Client: The site on my target, a bacterial PIN domain-containing protein, features a helical phenylalanine right beside an aspartate. What suits that surface in a 64-residue minibinder?

The target sequence is MSSSIAIVKWRGSCPSPPRATAAGGWSAAWPAPRRSAATSRRRSRLPTPGSRTPRDVKYLLDTQAWLWSVLDHPRLSRRARVALRAVPAQERVGIAAISLKEAAWHLARGRVVVDEDFGPWPLWLRTAASSPHIEVLPLTVDVAIESEQLGDSFPPDPADRLIAATARVQDLTLITSDRHIQKSGAVRTLW

The starting binder is SRLRRRYLRLFLRLSGFPGLPAASFAADDDDGLSELGFSPEELAVFLRQFEEWFEKVKELRRQQ

Folding the sequences together gives this model.
């Protein structure tokens, strides 16, 4: 058993990070933004040329799938494993910038424990994110806008919205185990 | 070195490969990687990428 390489222990089921309160109303003078379904209908079909990554990235891992992949965790689906193994060495697999924040949240609270041989968790996260086979995709203005145009059936979690929006802006297939995201139809998924 | 081998195995996981059995590194070189089905050209690219990444990792470790 190669359990000593990158040994990362799960401390039970890792819940999602606490969801932000959905109210934009901590200030009585600040109304919640209205959704603009009309804005998303036609103009979102053509991403700006500057918003696409120049290298071949076909897949985006959500945070949980990324961590399971790094851990060689049995919960990573067989279809996801096959897809990731099929990515050529000169291509990359994407993660959204928000996944770095989510990973840090889990590591800081001991919900994900890394092998001490790799140093403290901040070093591990820097190490993992610097891999030449991972492309960290930015939170751009287009991603922020798209995250509010995913449709009424898409789950409310802000991180999930940013991840799905990243996949849509970059025209990627999202690798995710989340059935609500899969059923939303807002983004192409694989599991 | 032992540290290099541990980071090589981490690099494999970060690159989308499942963990290799520990026995795959029976020699002092990277012969165990040939069991992953790399062509010689693919292996050379992979190892060059690993060495460049590992140098960055060593610098990150010094900054801790």
């Amino acid at each position: 058993m190669s359990s000593s390489i990158a040994i990362v222990k799960w401390r039970g089921s890792c819940p999602s990070p606490p969801r932000a309160t959905a109210a934009g109303g901590w200030s009585a003078a600040w109304p919640a933004p209205r959704r603009s379904a009309a804005t998303s209908r036609r103009r979102s079909r053509l991403p700006t040329p500057g918003s696409r990554t120049p290298r071949d990235v076909k897949y985006l891992l959500d945070t949980q799938a990324w961590l399971w992949s790094v851990l060689d965790h049995p919960r990573l689906s067989r279809r996801a494993r096959v897809a990731l193994r099929a990515v050529p060495a000169q291509e990359r697999v994407g993660i959204a910038a928000i996944s770095l924040k989510e990973a840090a949240w889990h590591l800081a609270r001991g919900r994900v424990v890394v092998d001490e041989d790799f140093g403290p968790w901040p070093l591990w996260l820097r190490t993992a994110a610097s891999s030449p086979h991972i492309e960290v995709l930015p939170l751009t203005v287009d991603v922020a806008i798209e995250s509010e145009q995913l449709g009424d059936s898409f789950p409310p979690d802000p991180a999930d919205r940013l991840i799905a929006a990243t996949a849509r802006v970059q025209d990627l297939t999202l690798i995710t185990s989340d059935r609500h995201i899969q059923k939303s139809g807002a983004v192409r998924t694989l599991w | 070195s032992r540290l290099r081998r541990r980071y090589l195995r981490l690099f494999l996981r970060l690159s989308g490969f499942p963990g290799l059995p520990a026995a795959s590194f029976a020699a002092d070189d990277d012969d165990g990687l040939s069991e992953l089905g790399f062509s010689p050209e693919e292996l050379a690219v992979f190892l060059r990428q690993f060495e460049e990444w590992f140098e960055k990792v060593k610098e990150l470790r010094r900054q801790q």

Consultant: We can compare each candidate with the baseline, the best design so far. All structures and binding outcomes here are computed, not measured.

Client: Take R9I/F11L/W53T/R61M. In the binder's first helix, Arg9 touches target Ile5, and Phe11 touches Pro132 and His133. In its second, Trp53 lies against target Thr127, Ser130 and Pro132, while Arg61 hydrogen-bonds to Asp117's backbone.

Consultant: This ranks far lower, with no reliable pose. Losing aromatic surface and hydrogen bonds together may explain it, but no single change can be blamed.

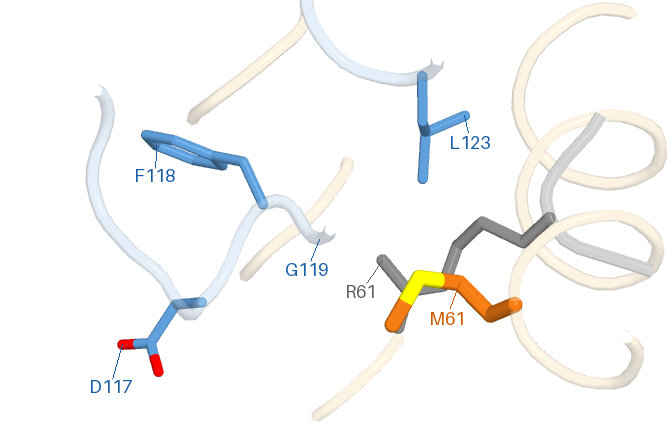
R61M near target Asp117, Phe118 and Leu123, with the old side chain gray, the new one orange and the target blue. The close-ups each come from a single predicted structure, whose polar contacts are dashed; the description keeps to bonds found in a majority of the models.

Client: What about R6F/F11W/K56I? Binder Arg6 forms salt bridges with target Asp115 and Asp117, Phe11 meets Pro132 and His133, and Lys56 has no lasting contact.

Consultant: It is a large predicted loss, and the pose is uncertain. Phenylalanine cannot pair with aspartates, and tryptophan may crowd position 11.

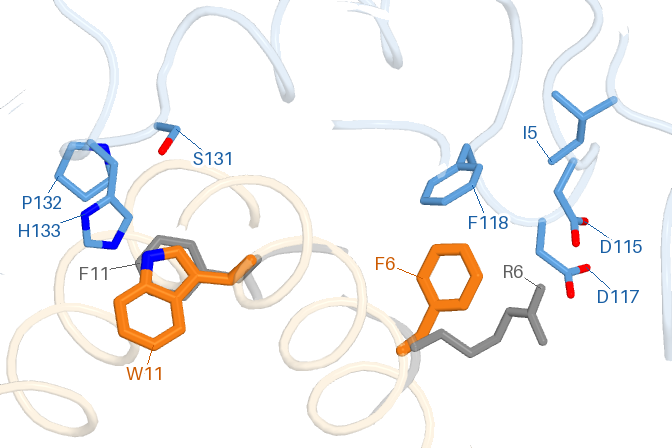
R6F/F11W near target Asp115, Asp117, Pro132 and His133.

Client: And L3G/F11Y/L20M/Q64R? Besides Phe11's contacts, binder Leu3 grazes target Asp117, loop residue Leu20 has no regular partner, and terminal Gln64 touches Leu123.

Consultant: The calculation disfavors it and settles on no pose. Glycine may loosen the helix, or tyrosine's hydroxyl may fit poorly.

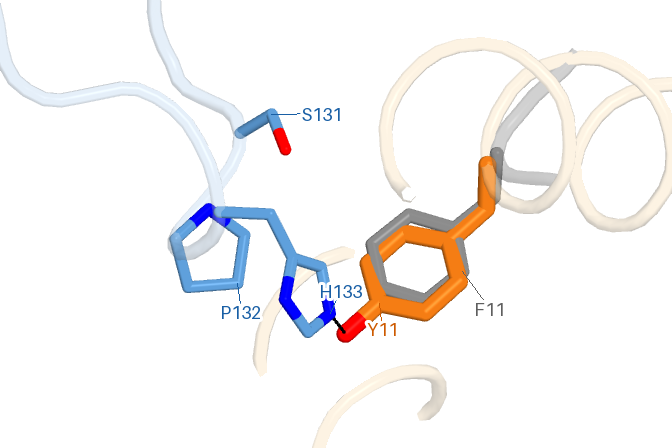
F11Y beside target Ser131, Pro132 and His133.

Client: How does L10I fare? Binder Leu10 rests on target Phe118.

Consultant: It is inferior by the score, without a dependable pose. Isoleucine branches close to the backbone, which probably suits this helical packing position less well.

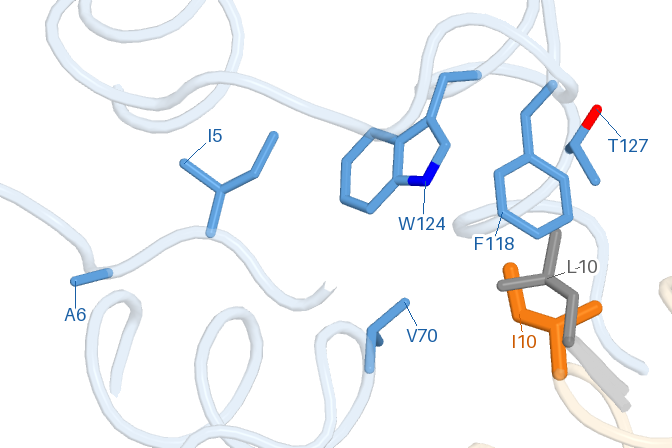
L10I among target Val70, Phe118, Trp124 and Thr127.

Client: Consider R13K. Binder Arg13 touches target Val70 and forms a salt bridge with Asp72.

Consultant: It ranks about level, so the baseline stays. Lysine touches Asp72 without the bridge, suggesting that this charge pair contributes little.

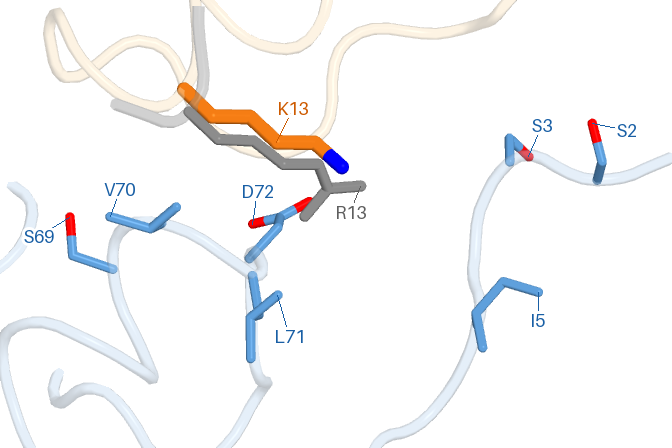
R13K near target Val70 and Asp72.

Client: What of F46R? Phe46, in the binder's second helix, leans on target His133.

Consultant: It is predicted to strengthen binding and becomes the baseline. Arg46 touches target Ala89, and binder Gln49 gains a hydrogen bond to that residue's backbone, although Arg13's salt bridge goes. A flexible, polar side chain may suit this target loop better.

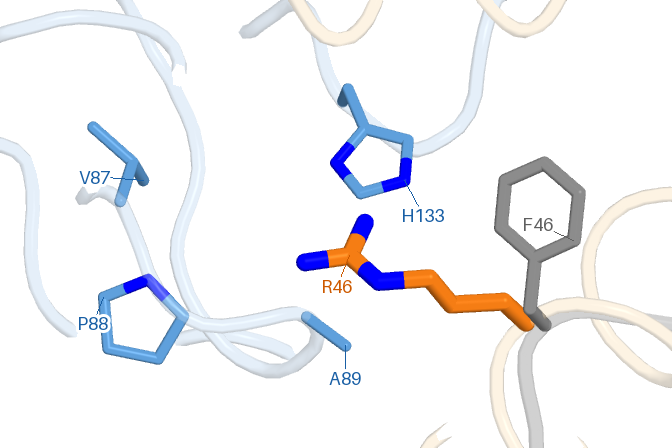
F46R near target Ala89 and His133.

Client: And Y7R? Binder Tyr7 lies against target Phe118 and Thr127.

Consultant: That is strongly disfavored, and no trustworthy pose emerges. The patch likely needs a broad, uncharged ring.

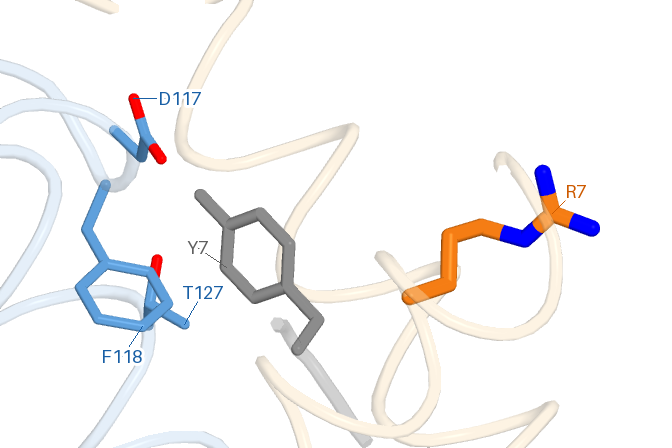
Y7R laid onto the earlier design's pose, near target Phe118 and Thr127.

Client: How about F17Y? Phe17, in the binder's loop, rests against target Arg85.

Consultant: The calculation is essentially indifferent, so Phe17 stays. Tyrosine keeps the contact and adds a hydrogen bond to Arg85's backbone, which perhaps only repays the water it displaces.

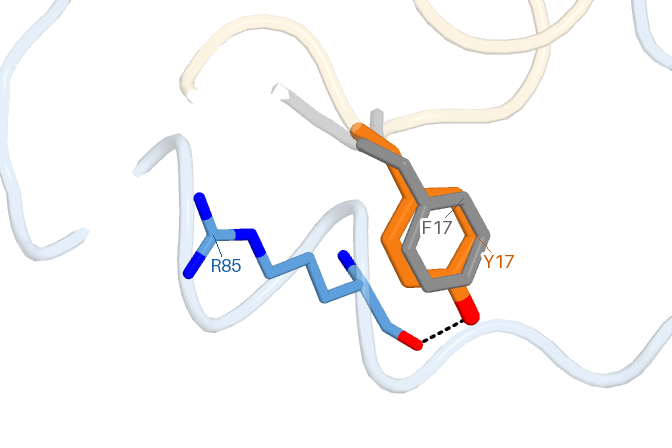
F17Y beside target Arg85.

Client: Take R6K/R13A/L14Q/Q49L. Binder Arg6 pairs with target Asp115 and Asp117, Arg13 touches Val70 and Asp72, and Leu14 meets Val70, Ala128 and Ser131. Binder Gln49 hydrogen-bonds to target His133 and Ala89's backbone.

Consultant: This is superior by the score, and all are carried forward. Lys6 preserves the salt bridges, and Ala13 still touches Asp72. Gln14 hydrogen-bonds to Ser131 and Ala128's backbone, while Leu49 packs against Ala89 and Pro132. Glutamine may satisfy polar groups that leucine merely covered, but the credit cannot be divided.

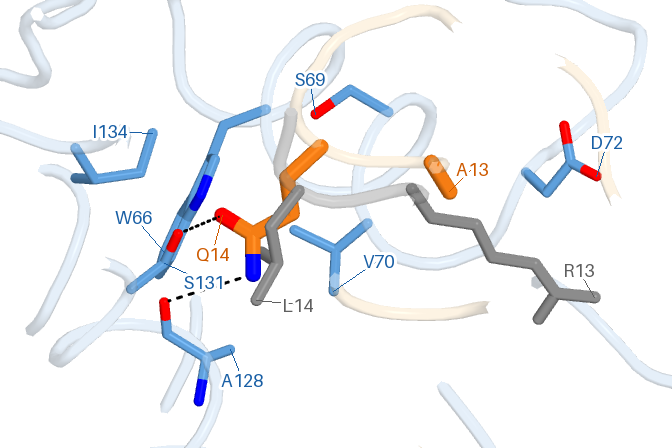
L14Q/R13A near target Val70, Asp72, Ala128 and Ser131.

Client: What does F17N do? Binder Phe17 still rests on target Arg85.

Consultant: Predicted binding hardly moves, and the baseline stands. Asparagine only brushes Arg85, so a ring seems optional here.

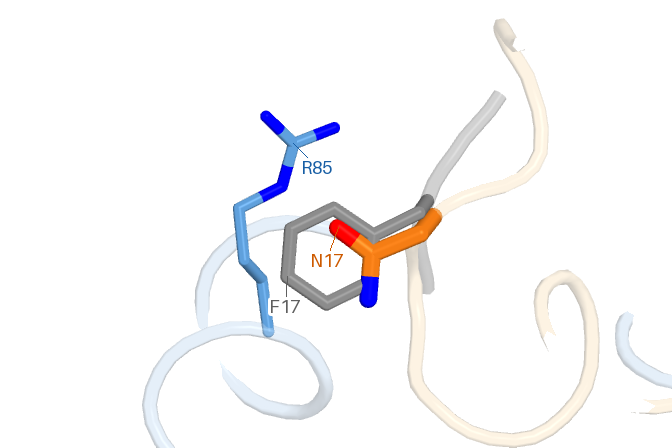
F17N beside target Arg85.

Client: And Y7H/R46Y/L60S? Binder Tyr7 touches target Phe118 and Thr127, Arg46 touches Ala89, and second-helix Leu60 touches Arg126.

Consultant: It ranks much lower. His7 keeps Phe118 but loses Thr127, and Ser60 has no stable partner. Tyr46 reaches Ala89 and His133. Thinner packing at 7 and 60 is a plausible cause, though the restored ring at 46 may contribute.

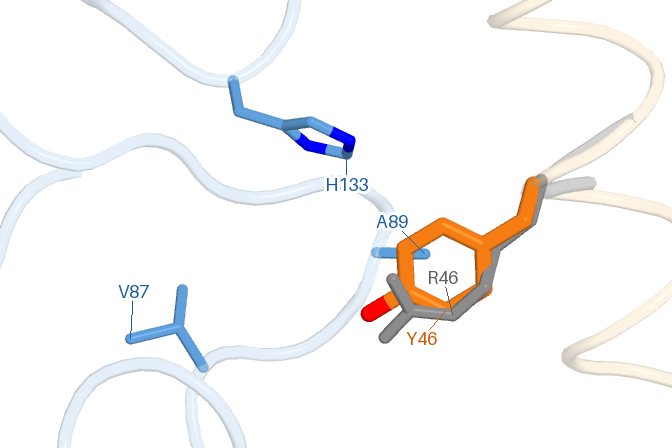
R46Y near target Ala89 and His133.

Client: Consider L10M/S15A/L20P. Binder Leu10 touches target Val70 and Phe118, Ser15 hydrogen-bonds to His133 and, through its backbone, to Arg85, and Leu20 remains without a partner.

Consultant: This is a predicted gain and the new baseline. Met10 extends its contacts to target Trp124, Thr127 and Ala128. Ala15 packs against His133 and keeps the backbone bond, while Pro20 makes no consistent contact. Unbranched methionine may fill the pocket better than leucine or isoleucine, though its effect is not isolated.

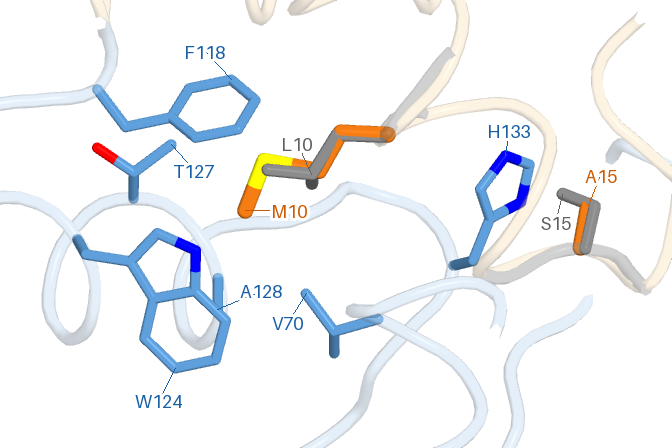
L10M/S15A near target Val70, Phe118, Trp124 and His133.

Client: What about Q14W/L49M/W53S/K56L? Binder Gln14 hydrogen-bonds to target Trp66, Ser131 and Ala128's backbone, and Leu49 touches Ala89 and Pro132. Binder Trp53 covers target Thr127 and Ser130 through Pro132, and Lys56 skims Ser130.

Consultant: It is predicted to weaken binding greatly. The pose shifts, and backbone bonds to target Arg85 disappear. Trp14 touches Val70 and His133 without glutamine's hydrogen bonds, and Ser53 scarcely reaches Pro132. Met49 and Leu56 keep similar contacts, so positions 14 and 53 are the likelier causes.

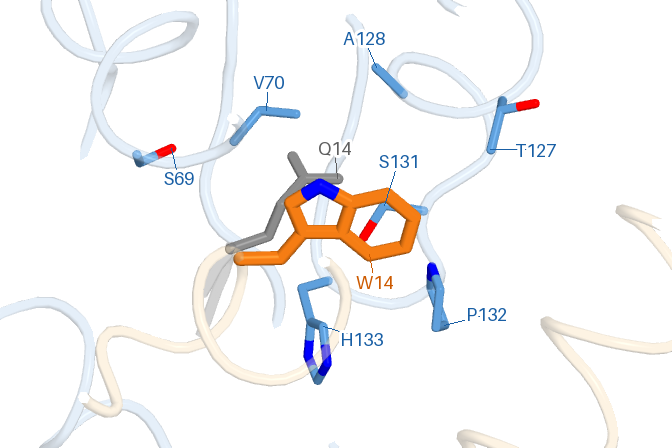
Q14W near target Val70, Ala128, Ser131 and His133.

Client: And V45E? Val45, in the binder's second helix, touches target Gln90.

Consultant: The ranking is about even, and valine stays. Glutamate only grazes target Ala89, suggesting a tolerant edge position.

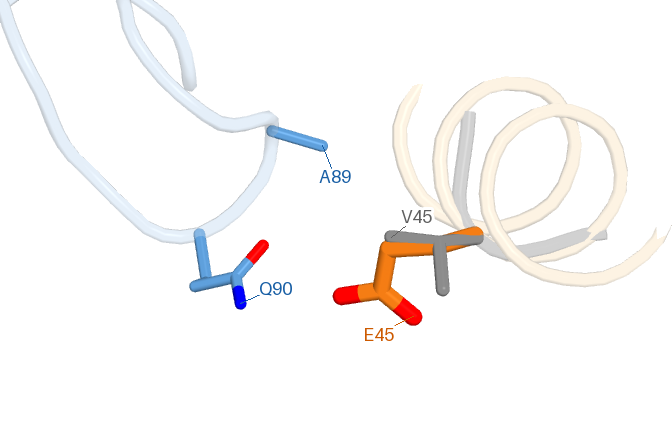
V45E near target Ala89 and Gln90.

Client: How does E35A fare? Glu35 sits in a binder loop with no persistent target contact.

Consultant: It is effectively a tie, leaving the baseline unchanged. Alanine finds no partner either, presumably because the position is away from the interface.

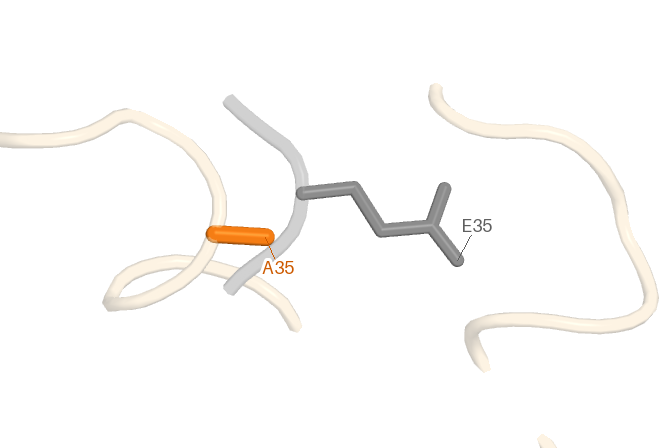
E35A, with no target residue close enough to draw.

Client: Which design is best overall, and what does this target want?

Consultant: The one carrying R6K/L10M/R13A/L14Q/S15A/L20P/F46R/Q49L ranks far higher than the start and has a confidently predicted interface.

Its sequence is SRLRRKYLRMFLAQAGFPGPPAASFAADDDDGLSELGFSPEELAVRLRLFEEWFEKVKELRRQQ

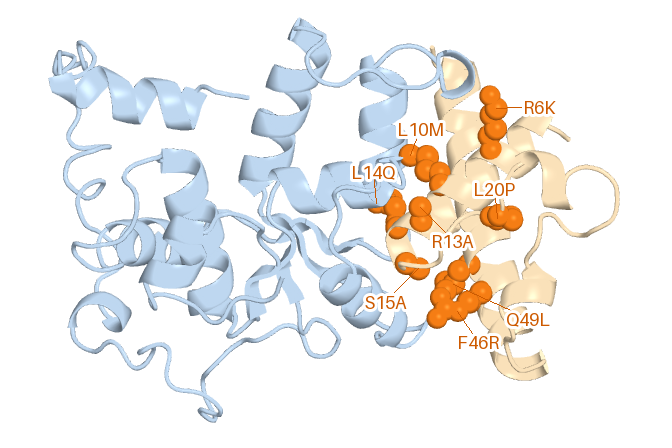
The final complex, with the target pale blue, the binder pale orange and side chains differing from the start as orange spheres.

The predictions favor a nonpolar core around target Phe118 and Thr127, supplied by binder Tyr7 and a flexible Met10, with binder Phe11 and Trp53 against target Pro132. Around it, they favor a positive charge at binder position 6 for target Asp115 and Asp117, glutamine at 14 for Ser131 and Ala128, and arginine at 46 and leucine at 49 for Ala89. Binder positions 13, 17, 35 and 45 appear tolerant.

They disfavor arginine at 7 and isoleucine at 10. Replacing Phe11, shrinking Trp53, removing the charge at 6 or adding bulk at 14 also looks risky, though that evidence comes only from combined changes.